# Design review: a minibinder for a Rhodobacterales HNH endonuclease

The target is an HNH endonuclease from Rhodobacterales.

Target sequence: MNKIRKTISAGVPLKALRDVTNRLRFGPDAPQSDELIWIRPRDVENWYKPDPKNGAPRFRRRHSGMVAPGNWDRSTSPFGSHLKLNSIRQHFENGVPWEETKLFGWMLQQIEEKGRIDGCRNREELLDRYRRLDRIYDETKRTGRLRPHGSVNETRREHGGILVHINRNGTPLRDGGGMHRFAIAYSLDLEKVPAQLGVIHPDAVRSGVLKNLRQAPD

Starting binder sequence: MLTKKEKLKEMFKELAKLFKEYYKEADKLIKKSKSSKDLKKINREAKKNNRKYFLLPQRVIKKYLD

All structures and effects on binding described here are computed predictions, not measurements.

## F54H

F54H, in the binder's second helix, is predicted to stabilize the complex relative to the starting design. Phe54 lies against target Lys15, Ser33 and Arg157, whereas His54 keeps only Lys15. Elsewhere, binder Ile61 gains target Asp19, while binder Phe19 and Tyr22 lose target Leu17 and Pro13, respectively.

A smaller, more polar ring may suit this charged patch, though the contacts alone do not explain the gain. The mutant becomes the incumbent, the best design so far and the base for further edits.

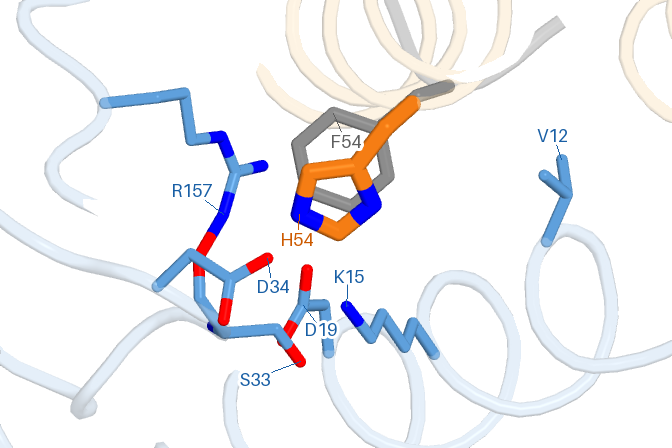
F54H, with the old side chain in gray, the new one in orange, and target Val12, Lys15, Asp19, Ser33, Asp34 and Arg157 in blue. The close-ups each come from a single predicted structure, whose polar contacts are dashed; a bond that most other predictions lack is treated as absent in the text.

## S33A+N49M+L55I

Together, S33A+N49M+L55I are predicted to destabilize the complex. In the binder's first helix, Ala33 touches target Met1 where Ser33 touches Ile4. In the second, Met49 reaches target Ile8, whereas Asn49 has no steady partner, and Ile55 only grazes the target Thr155 on which Leu55 rests. Binder Tyr22 also gains a hydrogen bond to the target Ile8 backbone, and binder Lys34 meets target Met1.

Isoleucine branches close to the backbone and may fit position 55 less well than leucine, but no edit can be blamed individually. Despite the added contacts, the set is dropped.

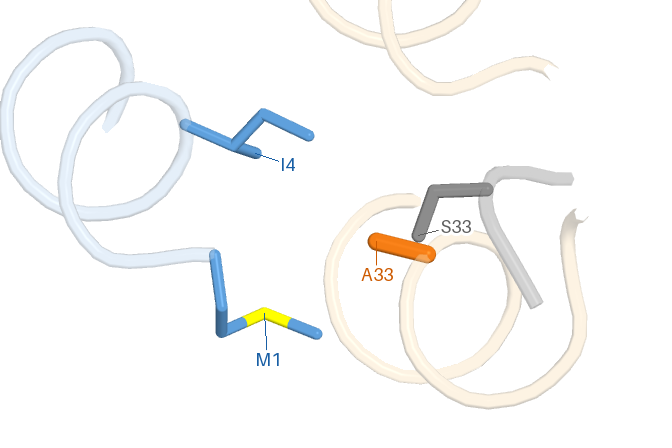
The S33A edit, shown with target Met1 and Ile4.

## K47Q

K47Q is predicted to be tolerated, leaving the complex about as stable as before. Lys47, in the binder's second helix, only brushes target Thr7, and Gln47 does the same. The positive charge probably contributes little at this marginal contact. The incumbent keeps Lys47.

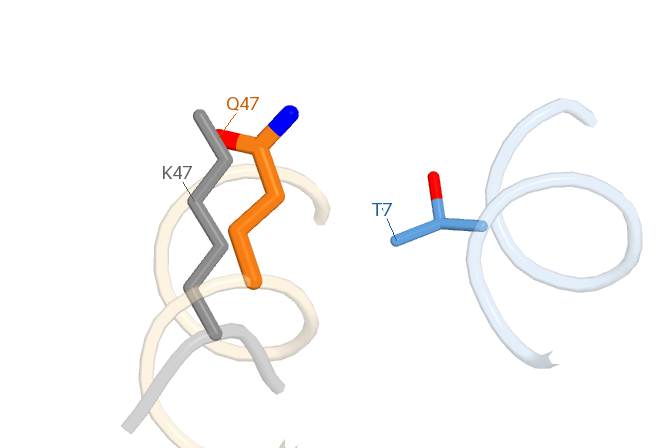
K47Q beside target Thr7.

## L65G

L65G is predicted to be severely damaging. Near the end of the binder's second helix, Leu65 rests against target Arg23 and Leu24. The mutant cannot be placed reliably on the target, so its contacts are unknown. Glycine removes the nonpolar side chain and also favors helix fraying, and either effect could account for the loss. Leu65 stays.

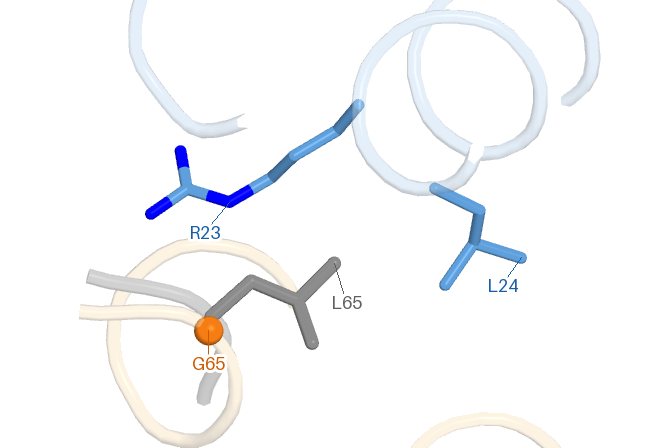
L65G, with target Arg23 and Leu24.

## D66W

The D66W mutant is predicted to destabilize the complex. Asp66, the binder's last residue, lies just beyond the second helix and forms a salt bridge with target Arg23. No trustworthy arrangement emerges with Trp66. Tryptophan can stack against arginine, but it cannot supply the opposite charge, so losing the salt bridge is a plausible cause. The edit is not kept.

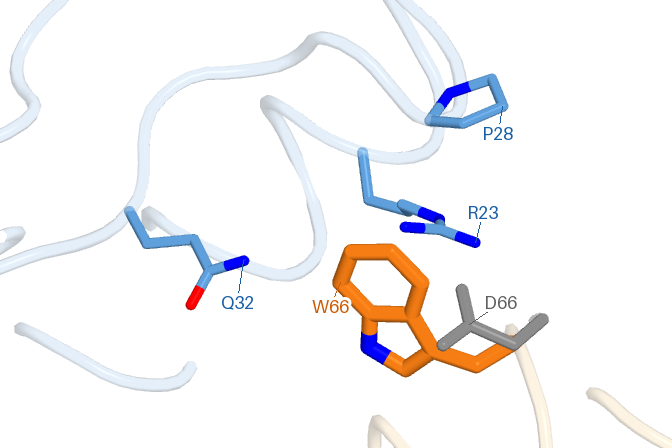
D66W, with target Arg23, Pro28 and Gln32.

## I61L

I61L is predicted to destabilize the complex greatly. From the binder's second helix, Ile61 contacts target Asp19, Val20 and Arg23, all on one helix. With Leu61, the binder's position on the target becomes uncertain.

The two side chains share their size and nonpolar character but branch at different carbons, which suggests that this site depends on shape as well as hydrophobicity. The incumbent retains Ile61.

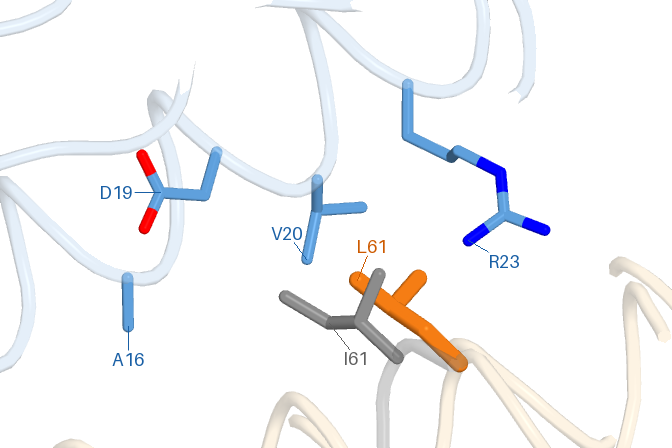
I61L among target Ala16, Asp19, Val20 and Arg23.

## F19Y

A large destabilization is predicted for F19Y. Phe19, in the binder's first helix, sits on target Pro13 and Ala16, and the model of the mutant is too uncertain to assign contacts to Tyr19. Tyrosine adds only a hydroxyl, but neither of those target side chains can hydrogen bond to it. Crowding or burial of an unpaired polar group may be the cost. Phe19 is retained.

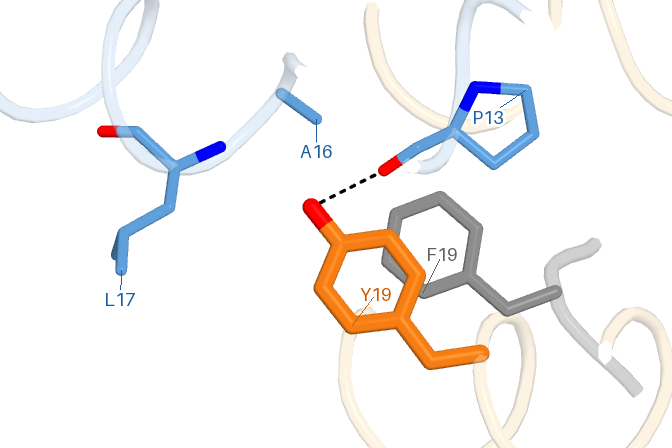
F19Y, with target Pro13, Ala16 and Leu17.

## L15I

L15I, in the binder's first helix, is predicted to be damaging. Leu15 scarcely reaches target Val20, while Ile15 settles against it. Binder Tyr22 also gains contact with target Pro13 and a hydrogen bond to the target Ile8 backbone.

These gains do not explain the result. Isoleucine's lower helix propensity, or a poorer fit between the binder's own helices, might outweigh them. The incumbent is unchanged.

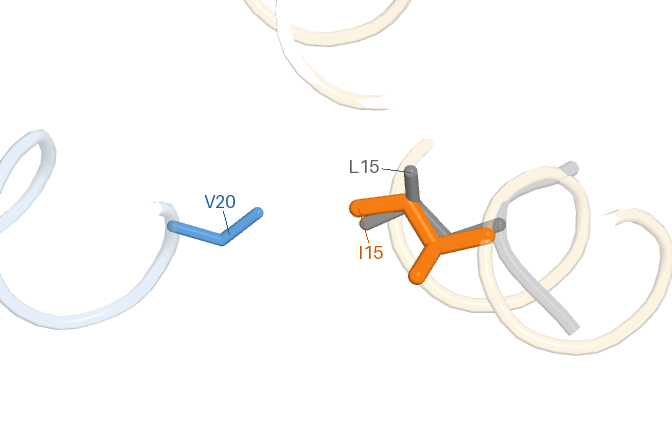
L15I near target Val20, with the old binder overlaid on the new pose.

## S33A+P57N+K62R

The combination S33A+P57N+K62R is predicted to be strongly advantageous. In the binder's first helix, the change to Ala33 again trades target Ile4 for Met1. In the second, Asn57 keeps the contact that Pro57 makes with target Ala16, and Arg62 forms a salt bridge with target Glu154, whereas Lys62 only skims target Arg23. Binder Phe19, Tyr22 and Lys34 pick up target Leu17, Pro13 and Met1, respectively, while binder Ile61 loses target Asp19.

Replacing a mid-helix proline may allow more regular backbone hydrogen bonding, and the new charge pair may secure the binder against a target loop. Neither edit is tested alone, and S33A appears in both a damaging and an advantageous set, so the credit belongs to the combination. All three edits pass into the new incumbent.

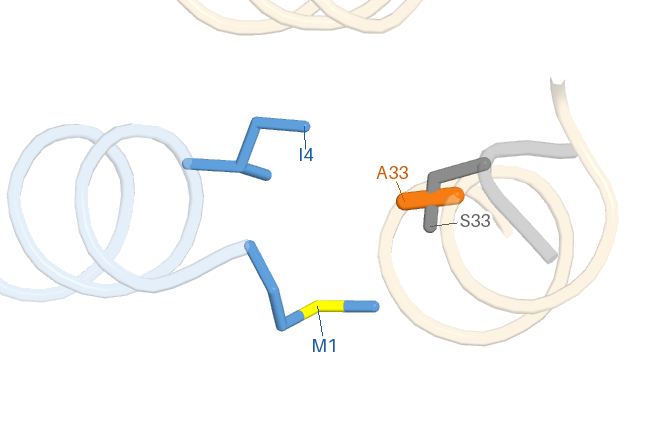
S33A in this mutant, with target Met1 and Ile4.

## N43Q

Against the new incumbent, N43Q is predicted to be neutral. Asn43, in the binder's second helix, touches target Lys3 and Ile4 and hydrogen bonds to target Thr7. Gln43 preserves all of this and adds a hydrogen bond to the Ile4 backbone. The cost of ordering a longer side chain may cancel that addition. Asn43 stays.

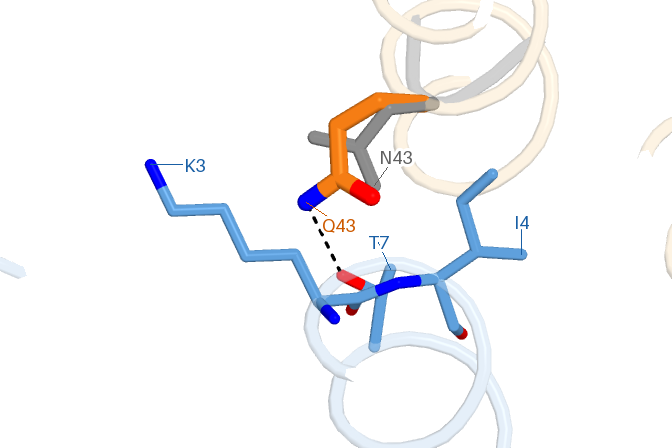
N43Q, with target Lys3, Ile4 and Thr7.

## L18N

L18N is predicted to be tolerated, without benefit. Neither Leu18 nor Asn18, in the binder's first helix, makes a lasting contact with the target, although binder Leu65 gains target Leu24 in the mutant. Lying outside the interface probably lets this position accept a polar residue. The edit is not carried forward.

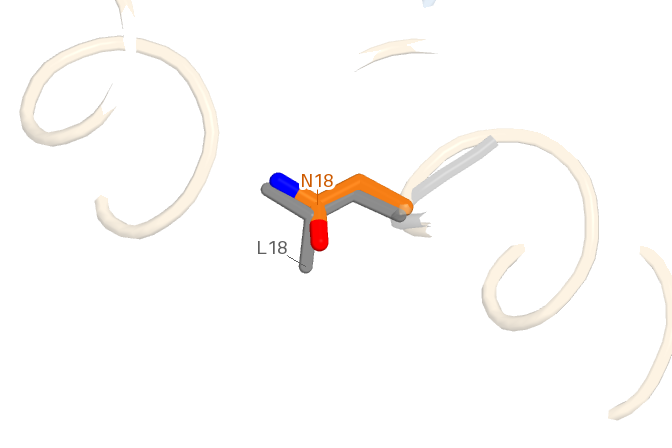
L18N, with no target residue near enough to be drawn.

## A26Q

Predicted stability is essentially unchanged by A26Q. Ala26, in the binder's first helix, lies against target Ile8, and Gln26 keeps that contact while hydrogen bonding to the same residue's backbone. Binder Lys47 gains target Thr7, and binder Lys34 loses target Met1. There seems to be room for a longer side chain, but its hydrogen bond may merely replace one made with water. The incumbent keeps Ala26.

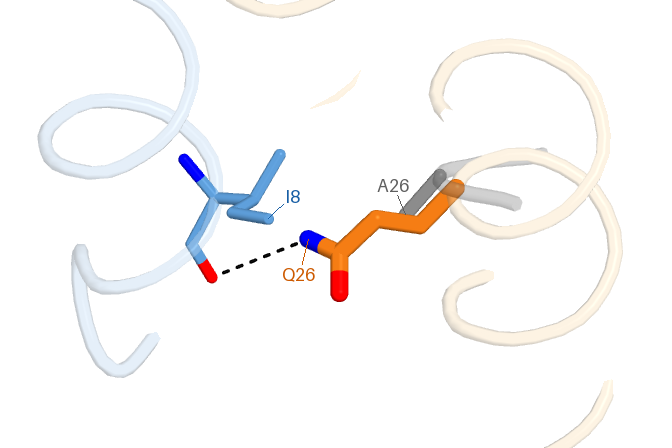
A26Q beside target Ile8.

## D38N

D38N is predicted to neither stabilize nor destabilize the complex appreciably. Position 38 is in the loop joining the binder's helices, where neither aspartate nor asparagine steadily engages the target, so its charge probably matters little. Farther away, binder Gln58 loses a hydrogen bond to the target Thr155 backbone with no evident penalty. Asp38 remains.

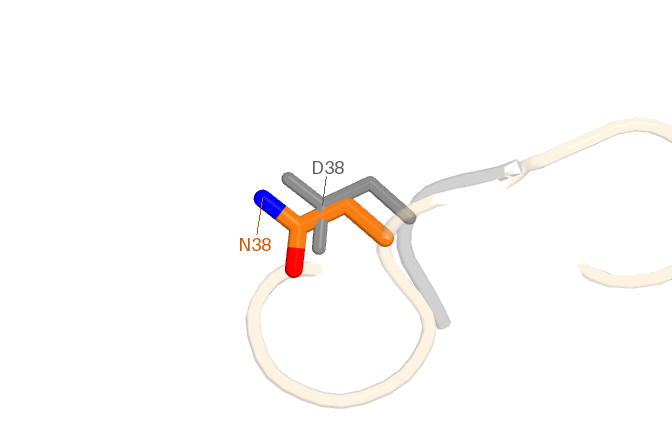
D38N, which has no target residue close enough to show.

## M11I

The M11I mutant is predicted to be tolerated, about level with the incumbent. Met11, in the binder's first helix, presses against target Val20, which Ile11 hardly reaches. Neighboring binder Phe12 shifts from target Val20 to Leu17. Nonpolar side chains appear able to rearrange over this patch at little cost. The incumbent keeps Met11.

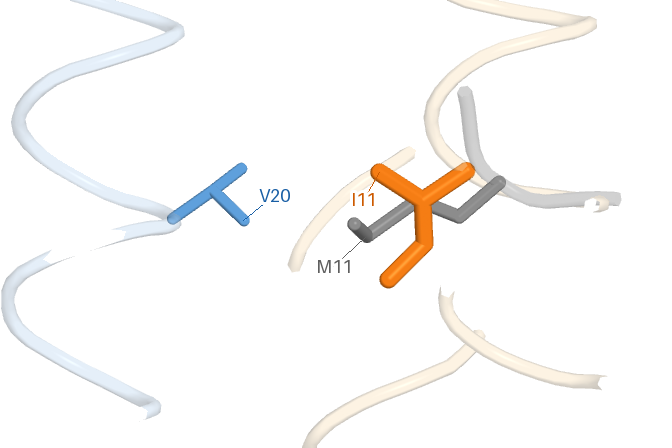
M11I beside target Val20.

## N43Y

N43Y has little predicted effect on the complex. Binder Tyr43 lies against target Thr7 and Ile8, giving up the contacts of Asn43 with target Lys3 and Ile4 and its hydrogen bond to Thr7. Binder Leu29 and Ala46 gain target Ile8, and binder Tyr22 hydrogen bonds to the target Ala10 backbone. Meanwhile, binder Ala26, Ala33 and Leu39 lose target Ile8, Met1 and Ile4, respectively.

Taken with N43Q, this suggests that the region can pack in several comparable ways and that the hydrogen bond from position 43 is replaceable. The edit is not adopted.

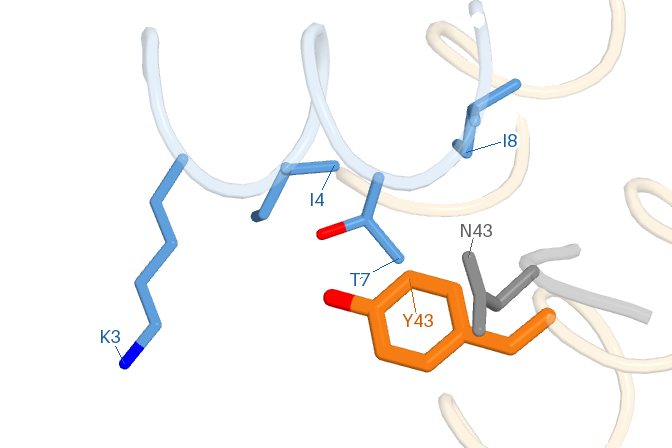
N43Y, with target Lys3, Ile4, Thr7 and Ile8.

## M11H

M11H is predicted to be highly damaging. Binder Met11 contacts target Val20, but His11 yields no dependable model of the complex. Since isoleucine is tolerated here while hardly touching Val20, loss of that contact alone is an unlikely cause. More probably, a rigid, polar ring fits poorly in nonpolar surroundings. Met11 stays.

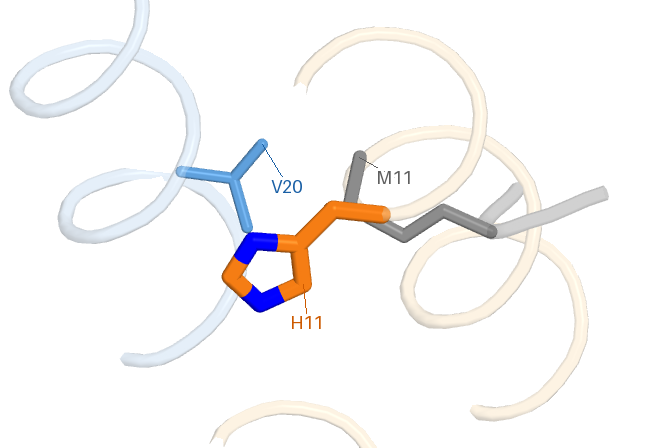
M11H beside target Val20.

## The final design: S33A+F54H+P57N+K62R

The best design overall carries S33A+F54H+P57N+K62R. It is predicted to form a much more stable complex than the starting binder, and its interface is modelled with confidence.

Final binder sequence: MLTKKEKLKEMFKELAKLFKEYYKEADKLIKKAKSSKDLKKINREAKKNNRKYHLLNQRVIRKYLD

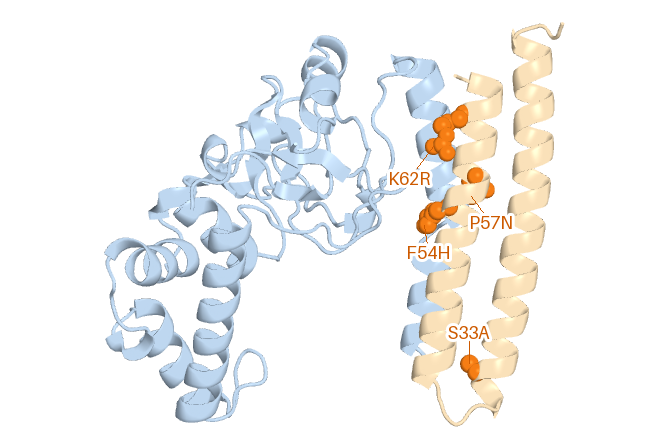
The whole final complex, with the target in pale blue, the binder in pale orange and the side chains changed by S33A+F54H+P57N+K62R as orange spheres.

## What this target wants from a binder

The predictions favor closely fitted nonpolar side chains along the target helix bearing Pro13, Ala16, Leu17, Val20, Arg23 and Leu24. Binder Leu8, Met11, Phe12, Phe19, Ile61 and Leu65 cover this surface. Among the residues tried, the preferences are phenylalanine at 19, isoleucine at 61, leucine at 65 and nearby 15, and methionine or isoleucine at 11.

Beside that surface, the favored design uses polar groups and complementary charges. Binder His54 hydrogen bonds to target Arg157, and binder Gln58 to target Gln32, Arg157 and the Thr155 backbone. Binder Arg59 and Arg62 pair with target Glu154, and binder Asp66 with target Arg23. Binder Ala33, Asn57 and Arg62 are supported only as a set.

Near the target's N-terminus, binder Tyr22 and Asn50 hydrogen bond to the backbone of target Ile8 and Thr7, respectively, while binder Ala26, Ile30, Leu39, Ile42 and Ala46 supply nonpolar packing. Binder positions 26, 43 and 47 in this region, like the noncontacting 18 and 38, accept the edits tried without predicted gain.

The predictions argue against a polar ring at binder position 11, a hydroxyl on the ring at 19, altered branching at 15 or 61, glycine at 65 and tryptophan in place of the terminal aspartate. They favor preserving the shape of the nonpolar face and matching the charges around it, since an added contact or hydrogen bond does not by itself ensure a more stable modelled complex.